The binder in this exercise covered a surface where a long helix of the target ran beside several strands and a loop. That surface offered aromatic and aliphatic side chains, with serines among them and charged residues around the edges. The target was a bacterial cyclic nucleotide-binding domain-containing protein, and the binder was a helical miniprotein of 65 residues.

Target sequence: MEELSHQLLRTYPLRQPELDLFLSYWKSTNYEKGRHLLREGQVSNYLYFVGSGSVRIYYLKEDKEITEWLTLDNSFFFSIRSFFNRTPSNLSIHLLEPSCIYQLHHDDLMQLCDQYHEIEKLFRRMVTTSLVLSQIRMESIQFETAQQRYHRLLEQSPDILKRVPLSYIASFLGITQETLSRVRNSR

Starting binder sequence: SSDELEKLIRKLGKDYFGHQIMRYLRESVENDDIDEDSPLFKFLKRVFGKRLDDIIERLKKEKNS

The two are predicted to dock like this:
Amino acid sequence: MEELSHQLLRTYPLRQPELDLFLSYWKSTNYEKGRHLLREGQVSNYLYFVGSGSVRIYYLKEDKEITEWLTLDNSFFFSIRSFFNRTPSNLSIHLLEPSCIYQLHHDDLMQLCDQYHEIEKLFRRMVTTSLVLSQIRMESIQFETAQQRYHRLLEQSPDILKRVPLSYIASFLGITQETLSRVRNSR
Amino acid sequence: SSDELEKLIRKLGKDYFGHQIMRYLRESVENDDIDEDSPLFKFLKRVFGKRLDDIIERLKKEKNS
């Protein structure tokens, strides 16, 4: 809970009573390696936070798993289209190691945002900041080499090579595992 | 300003929500499948206002060029 609290306060400085109220709706569970939090075809009912652990988000394209996202400790995640629109997800969410997961139900989040302006500001700021950063990053990625994308990933998640199978990292970067091995060893 | 830029740069790798939003918008434009009545679109419109319109317009120009 301390990790979640710290990350929420970094997003928006809620006063203690509102923070305590918001935290009271989050439920924590310790999951074993390999657990799916969401499978393709299910409706995504939760906003998630990983306090400790590693999370792979993927979809199927031509019967092949494509890793859309990898994240480690202290990160929020979900299947945003499914979560908001209440439709089956095209994404699956999968834990790559024993993980402490906090989850907040869709209905509770919507109700809290409707009732508490400061909680709505927090959620809006989380999304706004993320979109601006994503827009800038997408423009940069068009011109980045595989080596540059790999090094940026290491800066963000220094432990990722120890915690995530190389095949999932390669899939996330959009390259083959052989290409990734060359990038790790080359200049 | 300088501090804000540094904070922005530091967050580049943790923008998963933005990544999913951009994917959603790009796919919706590609498929001519923007549903302005959907809860996600309404949420994004409320949060981003004209910035959302600008992003969509840019994506449409990319599709047509």

Every structure and every effect on binding described here was computed, and none was measured. Each step made one or more replacements in the parent sequence, meaning the best design up to that point, and was compared with that parent.

## Step 1: L12F

Replacing L12 in the binder's first helix with phenylalanine produced essentially no predicted change. The leucine had no consistent partner on the target, whereas the new ring lay against target W69 and R137. Elsewhere, the salt bridge between binder R58 and target E139 disappeared. New contact did not add up to a net benefit, and the parent sequence stayed as it was.

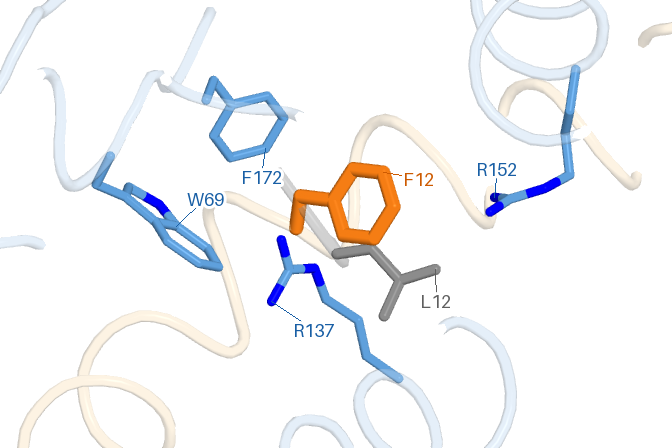
L12F near target W69 and R137, with the old binder laid onto the new pose, the old side chain in gray, the new one in orange and target residues in blue. Dashes in these pictures mark polar contacts in a single prediction; the discussion ignores those that don't recur across predictions.

## Step 2: Y16K, Q20N and E27R

Together, Y16K, Q20N and E27R in the second helix gave a predicted loss. In the parent, Y16 rested on target I57, W69 and F77 and hydrogen-bonded to E68. Binder Q20 reached the backbone of target F78 and I80, and binder E27 formed a salt bridge with target R81.

The variant could not be placed reliably, so its contacts were unknown. A shorter amide might have fallen short of the backbone, and an arginine facing R81 might have been repelled, but no single replacement could be blamed. All three were dropped.

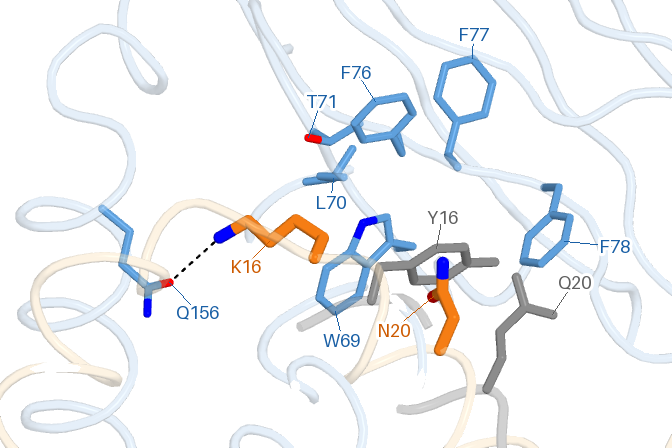
Y16K and Q20N, with target residues including W69, F76, F77 and F78.

## Step 3: L40E

The modelled interface deteriorated with L40E. This leucine in the third helix had nestled against target I80, R81 and F84, while its backbone hydrogen-bonded to N85. With glutamate, no dependable binding arrangement emerged. Burying a carboxylate among nonpolar groups is costly, and the nearby arginine apparently did not compensate. Leucine was retained.

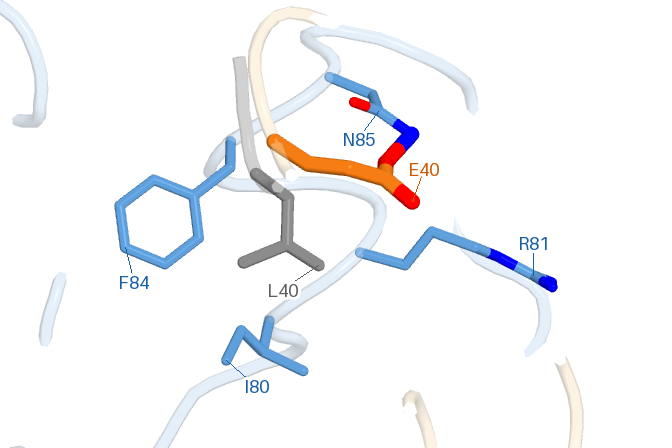
L40E beside target I80, R81, F84 and N85.

## Step 4: R51G

R51G, in the fourth helix, left the binder about as likely to bind, by the model. The arginine had only grazed target V132, and glycine made no lasting contact. The side chain seemed to contribute little, but removing it offered no advantage, so the parent sequence was kept.

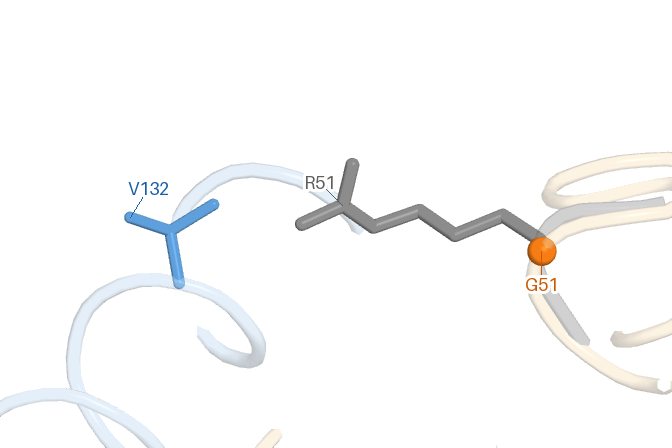
R51G near target V132.

## Step 5: Y24A

The predicted effect of Y24A was neutral. The tyrosine, in the second helix, had leaned on target R81; the alanine met that residue through a backbone hydrogen bond. Binder S28 also gained a hydrogen bond to R81, and H19 gained one to target E68, while Y16, F17 and the backbone of H19 lost theirs. The ring appeared dispensable, perhaps because the polar contacts could rearrange. The replacement was not carried forward.

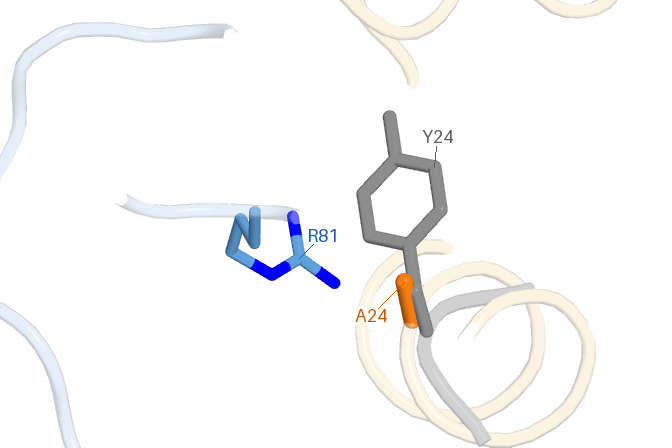
Y24A next to target R81.

## Step 6: L40Q, F43Y and F48Y

The combination of L40Q, F43Y and F48Y was predicted to destabilize the complex. These third-helix positions had formed a nonpolar face: L40 met target I80, R81 and F84, F43 met F84, F123 and V127, and F48 met V127, T128 and L131. The variant's position on the target was uncertain. Each replacement added a polar group to a largely hydrophobic patch, which was a plausible cause, although their separate effects were unresolved. The parent sequence stood.

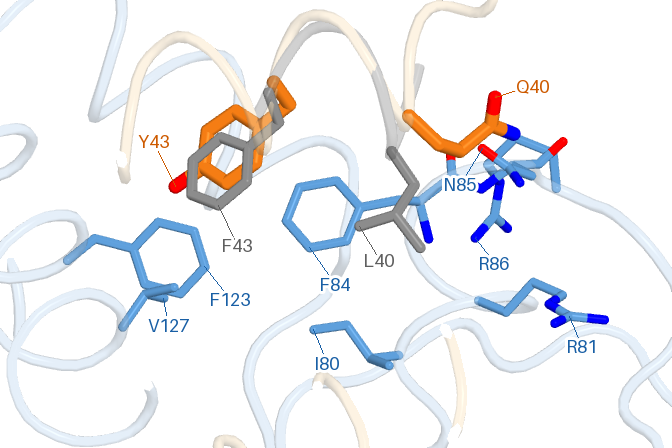
L40Q and F43Y, with the variant laid onto the earlier design's pose, near target I80, R81, F84, F123 and V127.

## Step 7: D3E

D3E brought a predicted gain. Neither aspartate nor glutamate at this position in the first helix held a contact with the target, and the only change noted elsewhere was the loss of the hydrogen bond from binder Y16 to target E68. The contacts therefore did not explain the result. Glutamate generally suits a helix better than aspartate, so an effect on the binder's own fold was possible. D3E entered the parent sequence.

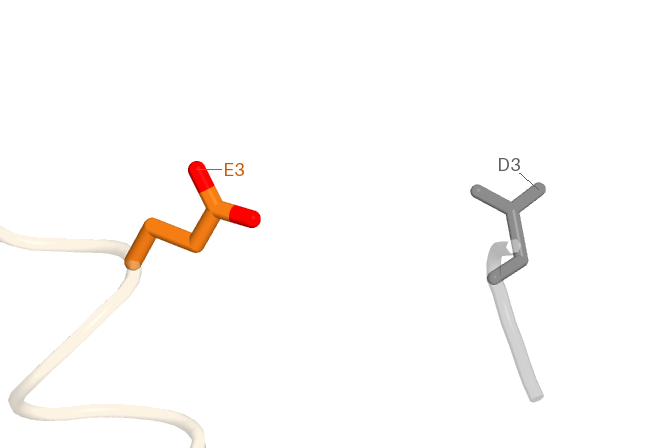
D3E, with the old binder laid onto the new pose and no target residue close enough to be drawn.

## Step 8: L40V

With L40V, the binder was less likely to bind, by the model. Leucine's contacts with target I80, R81 and F84 gave way to a complex that could not be modelled with confidence. Valine is nonpolar, but it is shorter, branches close to the backbone and is less suited to helices. Taken with the glutamate and glutamine variants, this suggested that the site needed leucine's reach and shape as well as its hydrophobicity. L40 stayed.

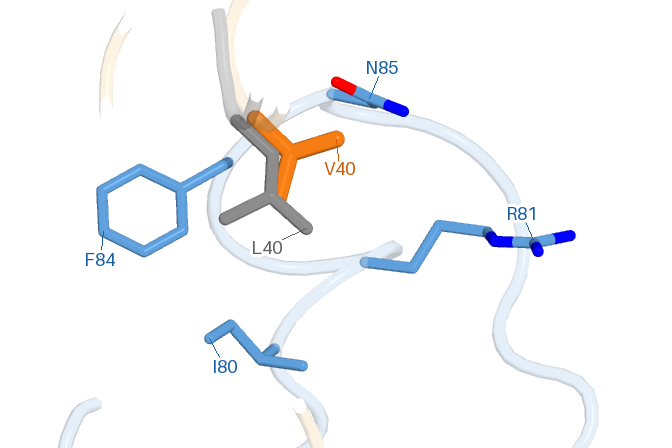
L40V beside target I80, R81, F84 and N85.

## Step 9: Y16N

The modelled interface improved with Y16N. In this parent, the tyrosine touched target I57, W69 and F77 and hydrogen-bonded to the backbone of F78. Of those partners, the smaller asparagine kept only W69. Nearby, binder D15 gained a hydrogen bond to target S130 and Q20 reached target L91, while R23 and L40 lost some packing.

A compact, neutral side chain may have let the second helix settle more comfortably. The earlier lysine was long and charged, though it had never been tested alone. Y16N was carried forward.

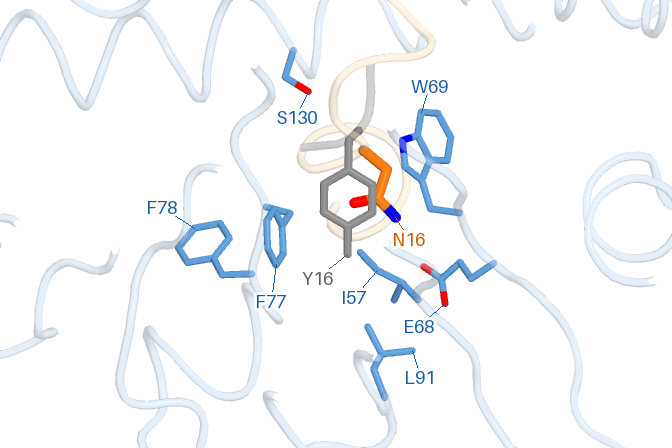
Y16N, with target residues including I57, W69, F77 and F78.

## Step 10: F17Y

F17Y was predicted to stabilize the complex. The phenylalanine, in the second helix, had sat among target F76, F77, F78, M126 and S130. Tyrosine kept most of these neighbours and added I80 and V127, giving up F77 and a backbone hydrogen bond to S130. No hydrogen bond appeared for its hydroxyl, so the benefit may have come from a different seating of the ring in this nonpolar pocket. The variant became the parent sequence.

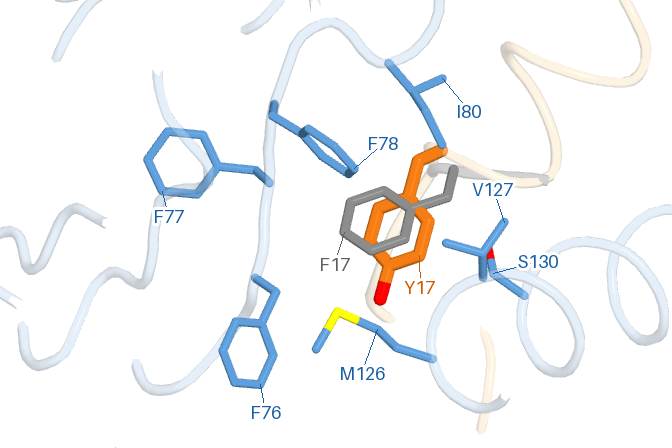
F17Y among target F76, F77, F78, I80, M126, V127 and S130.

## Step 11: D15V

A large predicted loss followed D15V. The aspartate, near the start of the second helix, had hydrogen-bonded to target S130, whereas valine could only rest against it. Neighbouring hydrogen bonds also vanished: binder G13 to target Q156, K14 to W69, and N16 to E68. A new one from the backbone of binder G18 to target S134 was apparently not enough. In this pose, the aspartate seemed to support a local polar network, and it was retained.

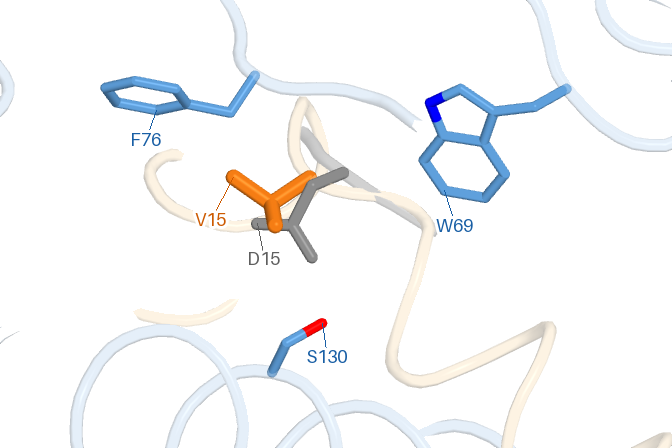
D15V near target W69, F76 and S130.

## Step 12: K14F, D15V and Y17F

Made together, K14F, D15V and Y17F had a positive predicted effect. The binder shifted on the target. K14 had offered a backbone hydrogen bond to target W69, but F14 lay among T11, F76, M126, T129 and S130. V15 now met target L133 and S134, having given up the aspartate's bond to S130. The restored F17 contacted target L47, F76, F77, F78 and M126.

The first helix also found new partners, with binder L5 against target R137 and E6 engaging R137 and R152. Hydrogen bonds from binder G13 and N16 were lost, as was the contact of M22 with target M138.

Valine had been strongly unfavourable alone, and phenylalanine at position 17 reversed an earlier predicted gain, so their value evidently depended on context. F14 may have supported a pose in which valine found a nonpolar partner, but it was never tested alone. All three were carried forward.

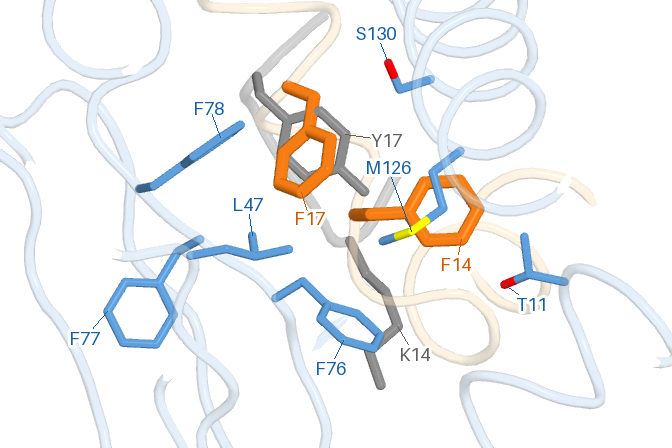
Y17F and K14F among target T11, L47, F76, F77, F78, M126 and S130.

## Step 13: S2Y

S2Y neither improved nor weakened the modelled interface appreciably. At the start of the first helix, serine's hydrogen bond to target R152 was exchanged for a ring contact with I136. Binder E6 and I9 gained packing against target L133, while L5, E6 and L8 lost other contacts. The helix seemed to have comparable ways of lying on this surface, and serine was kept.

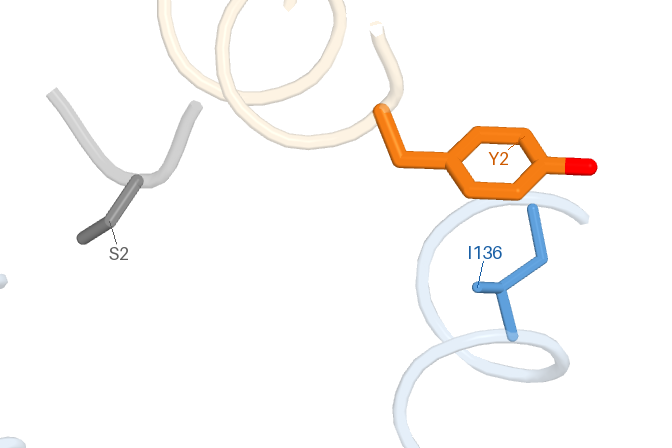
S2Y beside target I136, with the old binder laid onto the new pose.

## Step 14: P39E

There was no clear predicted gain or loss from P39E. The proline, in the third helix, had touched target F84 and N85, whereas glutamate made a backbone hydrogen bond to N85. Unlike the adjacent position 40, this one accepted a charge, probably because it was more exposed. The parent sequence was unchanged.

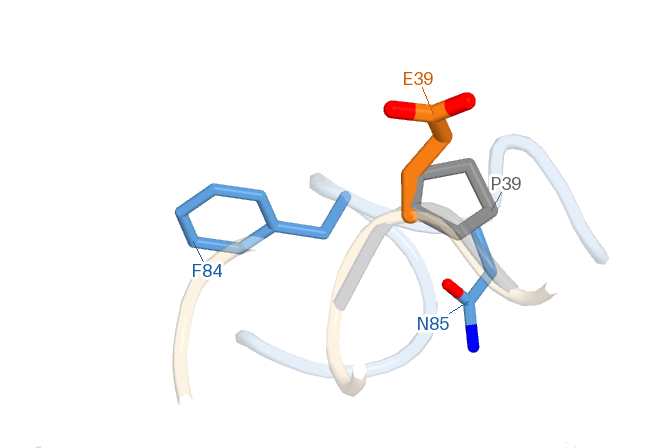
P39E beside target F84 and N85.

## Step 15: G18N

The modelled interface deteriorated sharply with G18N. The glycine's backbone had hydrogen-bonded to target S130, where the binder's second helix approached the target's long helix. Asparagine pressed against S130 and S134 and hydrogen-bonded to S134. In the first helix, I9 gained contacts while L5, E6 and L8 lost some. The likeliest reading was that the side chain crowded a tight junction, at a cost its hydrogen bond could not repay. Glycine was retained.

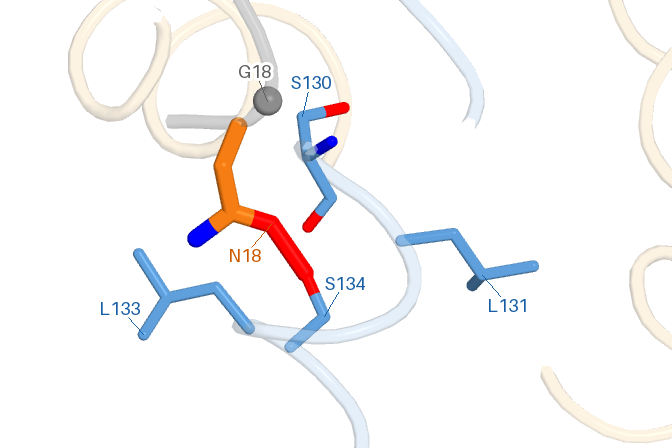
G18N against target S130, L131, L133 and S134.

## Step 16: I55F

I55F left predicted binding much as before. The isoleucine, in the fourth helix, had lain against target L131 and Q135, but the larger ring only brushed Q135. New contacts from binder M22 to target S134 and M138, and from E6 to Q156, may have offset this. The replacement was not adopted.

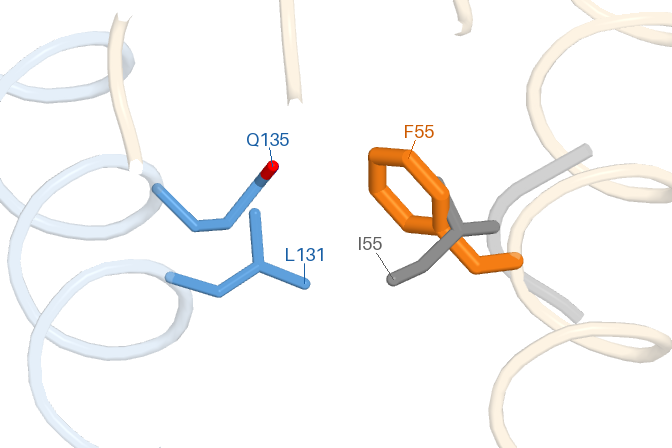
I55F near target L131 and Q135.

## Step 17: F48W

The predicted effect of F48W was negligible. Phenylalanine had spanned target V127, T128 and L131, while tryptophan touched only L131, and binder R46 gained a salt bridge with target E120. The site accommodated a larger aromatic ring without making better use of it, so F48 remained.

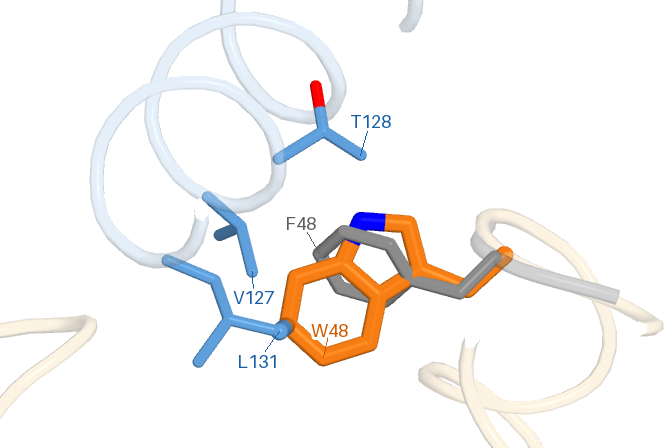
F48W beside target V127, T128 and L131.

## The resulting design

The best design overall came from step 12 and differed from the start by D3E, K14F, D15V and Y16N, with position 17 back at phenylalanine. It showed a large predicted gain over the starting binder, and its interface was modelled with confidence.

Final binder sequence: SSEELEKLIRKLGFVNFGHQIMRYLRESVENDDIDEDSPLFKFLKRVFGKRLDDIIERLKKEKNS

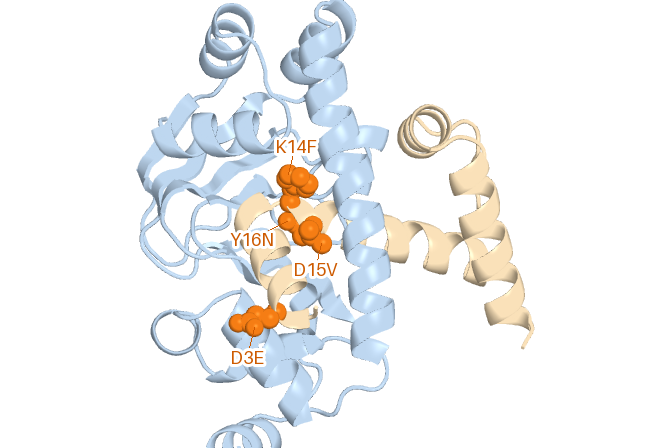
The whole final complex, with the target in pale blue, the binder in pale orange and the side chains that differ from the start as orange spheres.

## What the predictions favoured

The predictions favoured aromatic rings at binder positions 14 and 17, set against the target's nonpolar patch around F76 and M126. Valine at 15 suited the pose that came with those two phenylalanines, whereas aspartate was preferred beforehand. Position 16 did better with a small, neutral amide than with tyrosine, and position 18 favoured glycine where the helices came close.

On the third helix, the preferred face was leucine at 40 with nonpolar aromatics at 43 and 48, covering target F84, F123, V127 and L131. Binder Q20 bonded to the target's backbone, and salt bridges joined binder E6 to target R137 and R152, R23 to E68, E27 to R81 and R58 to E139, although none of these was tested alone. Positions 2, 12, 24, 39, 51 and 55 tolerated the replacements tried.

The changes to avoid, by the model, were added bulk at 18, a charged or shorter side chain at 40, several polar groups on the third helix's nonpolar face, and valine at 15 without its accompanying replacements.